Biochemist: A phenylalanine sits on a strand in this patch of Campylobacterales shikimate kinase, with acidic helices nearby. We are following an antibody Fv designed against that surface.

The target sequence is: MVVYDNVVLIGFMGSGKTSVGKVLARHLCKTFVDVDTVIEKEQNCSVSEIFADKGEEYFRSLEQKCINELTQNKGQVIATGGGLPIYSEISKKSLIIYIDADFDVILGRLPAKERAKRPLLHDESRAKGLFKERIGRYEELANFRVDANQSIPTFIHVALDYVLDQRVL

The starting Fv is: VH: EVKLVESGGGLVKPGGSLKLSCAASGFDLRGFIMSWVRQTADKRLEWVASIPTRRQIKYSGSVKGRFTISRDIARNILYLQMSSLRSEDTAMYYCARNAKVYPYLDYWGQGTLVTVSA VL: DVVVTQTPLSLPVSLGDQASISCRSSQSLVRSNGRTYLEWYLQKPGQSPKLLIYKVSNLASGVPDRFSGSGSGTDFTLKISRVEAEDLGVYYCFQSTQYPYTFGGGTKLEIK

In silico complex, binder last:
Amino acid sequence: MVVYDNVVLIGFMGSGKTSVGKVLARHLCKTFVDVDTVIEKEQNCSVSEIFADKGEEYFRSLEQKCINELTQNKGQVIATGGGLPIYSEISKKSLIIYIDADFDVILGRLPAKERAKRPLLHDESRAKGLFKERIGRYEELANFRVDANQSIPTFIHVALDYVLDQRVL
Amino acid sequence: EVKLVESGGGLVKPGGSLKLSCAASGFDLRGFIMSWVRQTADKRLEWVASIPTRRQIKYSGSVKGRFTISRDIARNILYLQMSSLRSEDTAMYYCARNAKVYPYLDYWGQGTLVTVSA
Amino acid sequence: DVVVTQTPLSLPVSLGDQASISCRSSQSLVRSNGRTYLEWYLQKPGQSPKLLIYKVSNLASGVPDRFSGSGSGTDFTLKISRVEAEDLGVYYCFQSTQYPYTFGGGTKLEIK
């Protein structure tokens, strides 16, 4: 029987992982953590600034270090950036949930201010290409896929039902 | 190794009820979407039901309201409760596992025969 | 409901021949995320169906490379480059892009 240390949310940027993760953590009585927020706090600058100043490879190294450190703990709901599952390994003790929203749904949910926080969304054509490239990897990694094209309250309850069927510390 | 073993098939009269079981081994049911598929004598296949979570159950239109898919996580058993059976429900019933988060079916049992006849 | 139609219903071949089976859906099977869930199964006599190809063109584990899948939208094809005796049986296409999931009517691959 498999016992998981943490719930880890994956999916394309802007799929709602942070918002969903906060609500899910509250219902599960678990600590919510957002990897990008942890990195930004430690670096004292935004993800966009890290990309501009030090480049993508450097940021991916920070992601790997961060997820390694976080998954040494238990009892968390961890929201990841869209690239983390592509470039970093996630502990096998993680219950991985893929928040699966269509590209157009993601764009419809993100105001321009939120898009500015995500440098890879600044070119919509390139972002759509990345979306298509990445969805296969998210599906490969995930223990469960949530249809996030539904309303947010609806698909959170689906995710909650699944997690409550599992053994998560 | 993954195994799925169906049981509980048999002969039943129209309007009757029958409960099928599928014993799973080699994996934990709680981690997977599970499905039932049936095959009639003319060799046609029909998807019957899937259980992604207990709240997100899906049924084909031909069985909705008459059949109930469920599972016992502790015993690692998938069920299909069939009621109001009709002659059209006569088929070999297969238990199947979805490939992780994908909707397609990667492992099938050997089936259990249900015959609905007067 | 999505209807999936297979042709031919029966495909007599000689061993070593090429074989081609068509699957056509009543609606596009491309989801808005660009994914298409169209599968092929083989049922050998006395056995349950087994997965051959998933997501249009990906070979399942252990399936020989003489099998290939292709297509998009509403039209899909399974090809066998050189038919062997172990390939005989009934082939089914299956769409799982949207509920209710539906199978094609089957194509029996048999010796001339």

Structural biologist: Every structure and outcome here is a prediction, with no measured affinity behind it. H: and L: mark the antibody's heavy and light chains, each numbered sequentially, and residues without a prefix belong to the target. The baseline is the best design so far.

Biochemist: The first variant combines H:R30W and H:Y102K. What do the original residues touch?

Structural biologist: H:Arg30, in CDR-H1, lies against Met1 and Gln166, near the like-charged Arg167, and its backbone hydrogen-bonds to Gln166. H:Tyr102, in CDR-H3, rests on Glu139. The pair is predicted to be very harmful. No reliable binding pose emerges, so neither swap can be singled out.

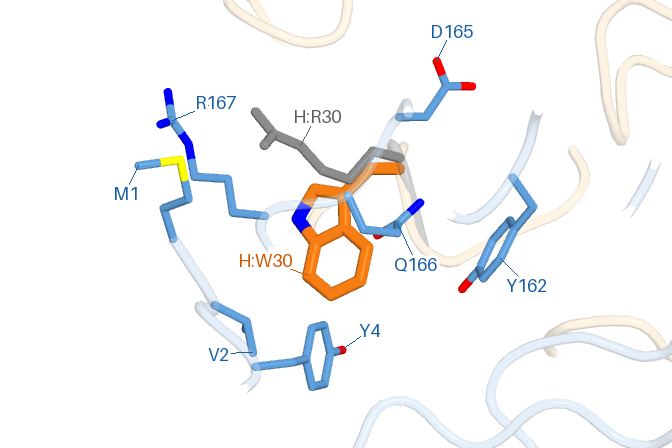
H:R30W overlaid on the baseline pose near Met1, Gln166 and Arg167, with the old side chain gray, the new one orange and target residues blue. These views use one predicted model apiece and draw its polar contacts as dashes; a bond that most other predictions lack is treated as absent in the text.

Biochemist: What about H:R30N alone?

Structural biologist: Removing that arginine from beside Met1, Gln166 and Arg167 is predicted to be harmful. Asparagine keeps the Met1 contact and backbone bond, and adds hydrogen bonds to Gln166 and the Asp165 backbone. Those contacts don't explain the loss, though arginine's reach or charge may matter near this acidic helix.

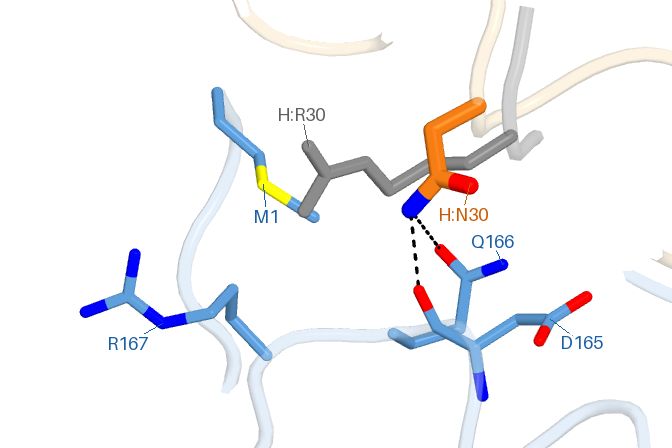
H:R30N with Met1, Asp165, Gln166 and Arg167.

Biochemist: And H:P52G with L:Y37H?

Structural biologist: H:Pro52, in CDR-H2, grazes Phe144, while L:Tyr37, in CDR-L1, hydrogen-bonds to Glu139. Together the swaps are predicted to be harmful. Neither new residue holds a steady target contact, although H:Tyr102 gains a hydrogen bond to Glu139. Histidine may be too short, or glycine may loosen its loop.

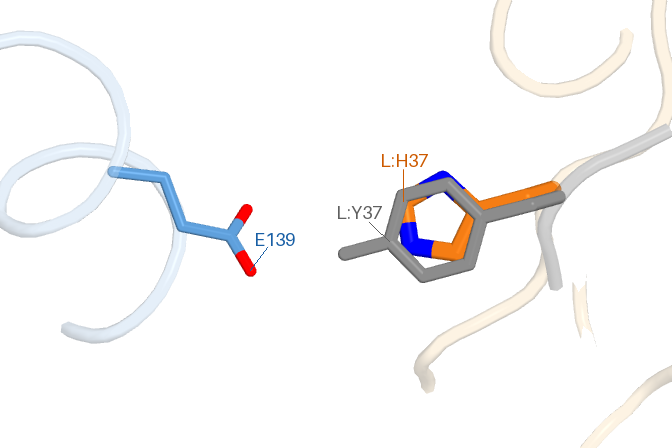
L:Y37H with Glu139.

Biochemist: How do H:D28N and H:V101Q fare?

Structural biologist: H:Asp28, in CDR-H1, only brushes Met1, but H:Val101, in CDR-H3, nestles among Glu139, Ala142, Phe144 and Arg145. This variant is predicted to be severely harmful, leaving no dependable pose. I suspect the longer, polar glutamine fits poorly in the valine's niche, but the lost charge at H:28 could contribute.

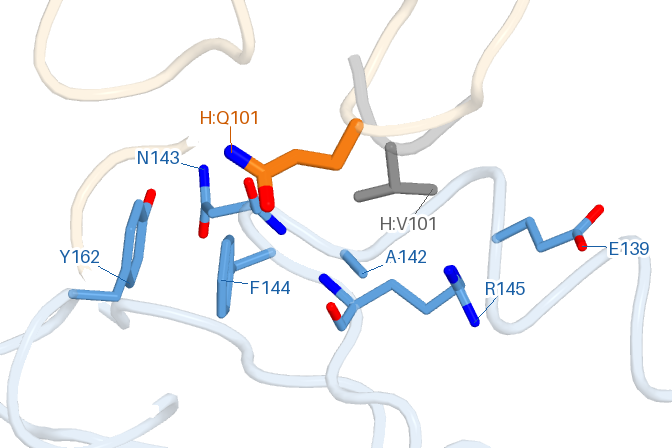
H:V101Q overlaid on the baseline pose among Glu139, Ala142, Phe144 and Arg145.

Biochemist: Next is H:G31S with L:S32R.

Structural biologist: H:Gly31, in CDR-H1, lightly touches Asn143, Tyr162 and Gln166. L:Ser32, in CDR-L1, hydrogen-bonds to Asp102. The combination is predicted to be very harmful, and the placement of the Fv becomes uncertain. Both swaps enlarge small residues, so crowding at either is plausible.

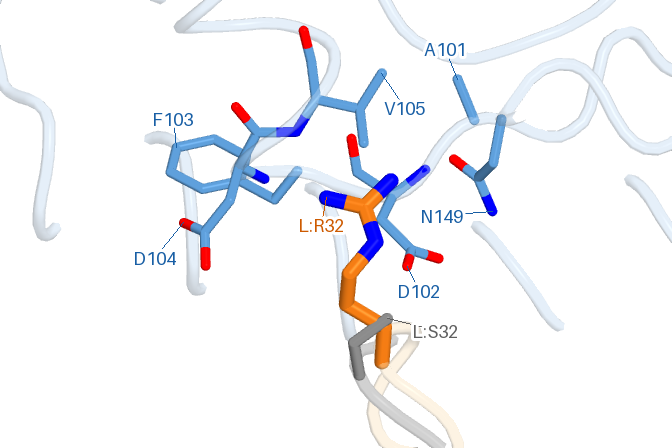
L:S32R overlaid on the baseline pose near Asp102, Asp104 and Val105.

Biochemist: What does L:S32K do by itself?

Structural biologist: It replaces the same serine that bonds to Asp102, and it is predicted to be strongly harmful. Again there is no trustworthy pose. Lysine beside aspartate sounds attractive, but both variants with a long, positive residue here lose ground. The spot probably suits a short hydrogen-bonding group.

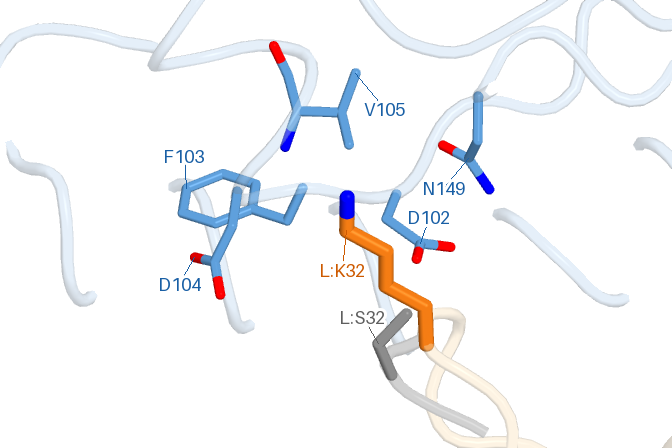
L:S32K overlaid on the baseline pose near Asp102, Asp104 and Val105.

Biochemist: And its neighbor, with L:N33W?

Structural biologist: L:Asn33 sits against Phe131 and Ile135 on a target helix. Tryptophan is predicted to be harmless, with no clear gain. It contacts Lys128, Phe131 and Lys132, while L:Arg35 picks up salt bridges to Asp100 and Asp102. There seems to be room for bulk, but the baseline keeps asparagine.

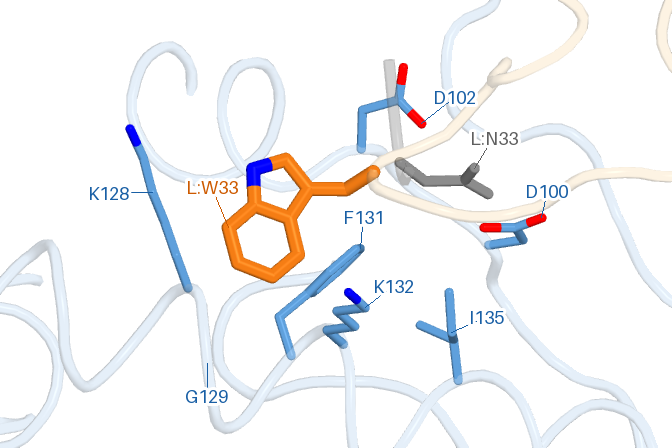
L:N33W with Lys128, Phe131, Lys132 and Ile135.

Biochemist: What happens with H:Q56Y?

Structural biologist: H:Gln56, in CDR-H2, leans on Val158. This swap is predicted to be helpful, and it enters the baseline. Tyrosine spreads across His157, Val158 and Asp161, and both H:Thr53 and the H:Arg55 backbone gain hydrogen bonds to Asp161. A flat ring probably covers this helix face better and settles the loop against it.

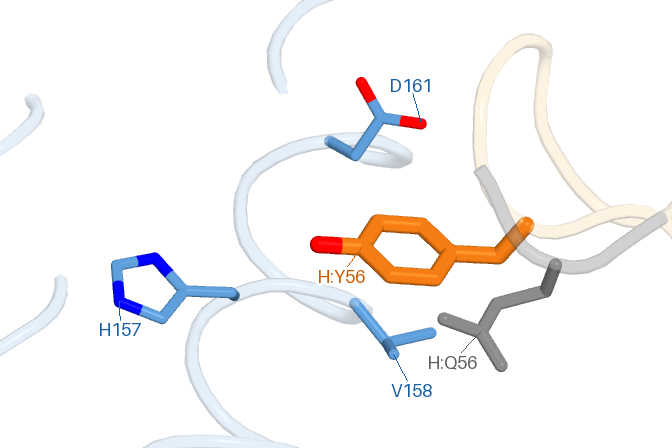
H:Q56Y with His157, Val158 and Asp161.

Biochemist: Then comes H:R30K with L:R35K.

Structural biologist: H:Arg30 still contacts Gln166, and L:Arg35, in CDR-L1, lies on Ile135 and forms a salt bridge with Glu139. Although both charges are preserved, the pair is predicted to be very harmful. No convincing pose remains. Lysine may lack the reach or broad bonding surface of arginine at either site.

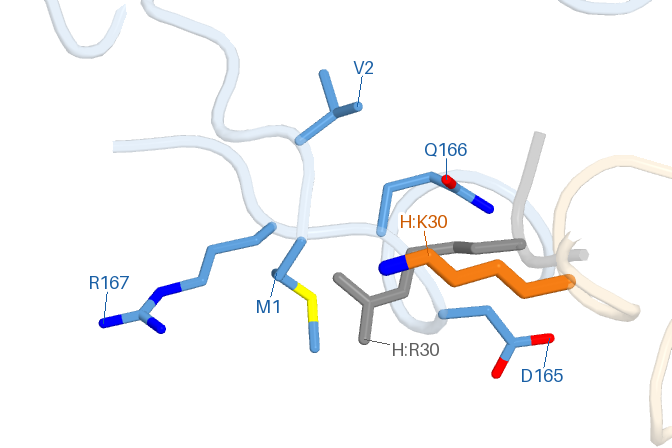
H:R30K with Met1, Asp165, Gln166 and Arg167.

Biochemist: And H:R30K paired with H:R55K?

Structural biologist: Besides the arginine at Gln166, this changes H:Arg55 in CDR-H2, which meets Asp161 through packing, a backbone bond and a salt bridge. It too is predicted to be very harmful. Both lysines keep the backbone bonds, but the Gln166 packing and Asp161 salt bridge disappear. Charge alone seems insufficient, though H:R30K is never isolated.

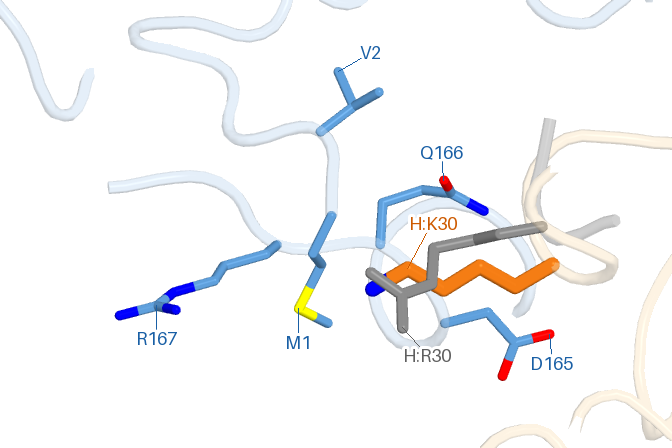
H:R30K with Met1, Asp165, Gln166 and Arg167.

Biochemist: How about H:D28E with H:R54T?

Structural biologist: H:Asp28 hardly reaches Met1, while H:Arg54, in CDR-H2, forms salt bridges with Asp161 and Asp165. The pair is predicted to be helpful, and both swaps carry forward. Glutamate reaches Arg167 for a salt bridge, rests on Met1 and bonds to the Met1 and Val2 backbone. H:Thr54 hydrogen-bonds to Asp165, and its backbone bonds to both aspartates. Extra reach at H:28 or a closer fit at H:54 could be responsible.

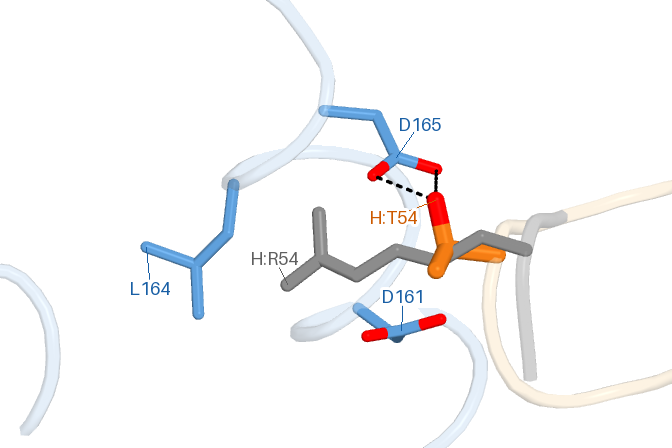
H:R54T with Asp161, Leu164 and Asp165.

Biochemist: What of H:Y56H with L:N33S?

Structural biologist: H:Tyr56 covers His157, Val158 and Asp161, and L:Asn33 now touches Ile135. These swaps are predicted to be harmless but no improvement, so the baseline stands. Histidine covers the same residues and bonds to Asp161, while H:Thr53, H:Thr54 and H:Arg55 lose hydrogen bonds to that aspartate. Serine touches Phe131. Either ring may serve at H:56, although the swaps could offset each other.

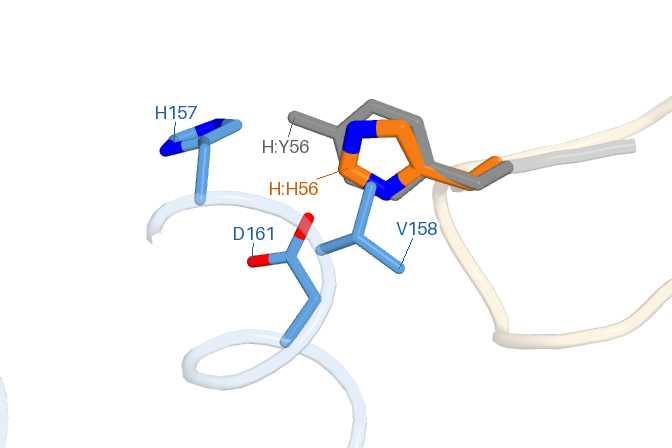
H:Y56H with His157, Val158 and Asp161.

Biochemist: And H:Y102Q alone?

Structural biologist: H:Tyr102 lays its ring against Glu139, and replacing it is predicted to be harmful. Glutamine forms a hydrogen bond to Glu139 but gives up the packing. The ring's broad surface is probably worth more, which would also fit the earlier variant with lysine here.

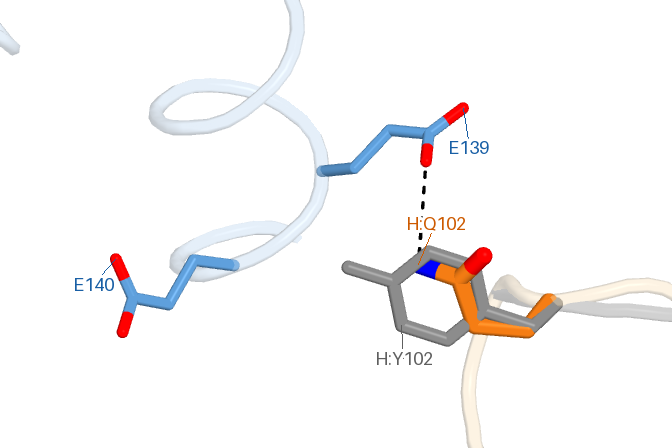
H:Y102Q with Glu139 and Glu140.

Biochemist: What about H:P52I with H:I57M?

Structural biologist: H:Pro52 skims Phe144 and Tyr162, and H:Ile57, also in CDR-H2, has no steady target contact. The variant is predicted to be helpful, and both swaps stay. Isoleucine sits against Phe144, while methionine makes no lasting contact. Better hydrophobic packing is the likely reason, but an indirect effect of methionine remains possible.

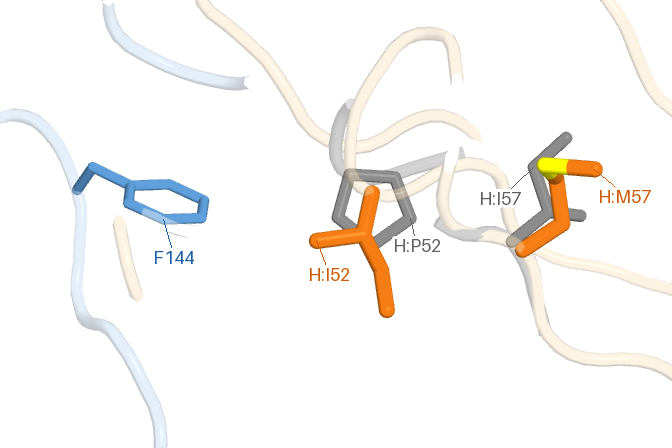
H:P52I and H:I57M, with the target's Phe144.

Biochemist: Which design comes out best overall?

Structural biologist: That last one, carrying H:D28E, H:P52I, H:R54T, H:Q56Y and H:I57M. It is predicted to be far better than the start, with a confidently modelled interface.

Its sequence is: VH: EVKLVESGGGLVKPGGSLKLSCAASGFELRGFIMSWVRQTADKRLEWVASIITTRYMKYSGSVKGRFTISRDIARNILYLQMSSLRSEDTAMYYCARNAKVYPYLDYWGQGTLVTVSA VL: DVVVTQTPLSLPVSLGDQASISCRSSQSLVRSNGRTYLEWYLQKPGQSPKLLIYKVSNLASGVPDRFSGSGSGTDFTLKISRVEAEDLGVYYCFQSTQYPYTFGGGTKLEIK

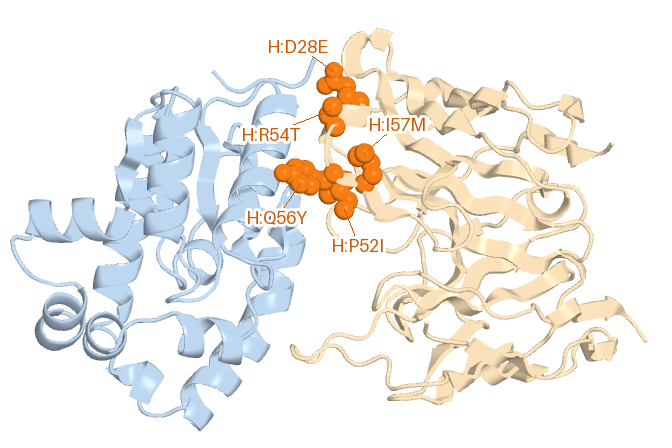
The whole final complex, with the target pale blue, the binder pale orange and side chains that differ from the start as orange spheres.

Biochemist: So what does this target want from a binder?

Structural biologist: The predictions favor hydrophobic side chains around Phe144, with valine at H:101 and probably isoleucine at H:52, plus a ring at H:56 over His157 and Val158. Asp161 and Asp165 take hydrogen bonds from H:Thr53 and H:Thr54 respectively, and salt bridges from H:Arg55 and the framework's H:Arg71. Nearby, the favored design has glutamate at H:28 for Arg167 and keeps H:Arg30 against Gln166.

Glu139 is best met by H:Tyr102, L:Arg35 and L:Tyr37, and Asp102 by a small serine at L:32, while L:33 tolerates different sizes. The predictions argue against long, positive residues at L:32, losing the ring at H:102 and replacing H:Arg30. With less certainty, since those swaps come in pairs, they also disfavor glutamine at H:101 and lysine in place of interface arginines.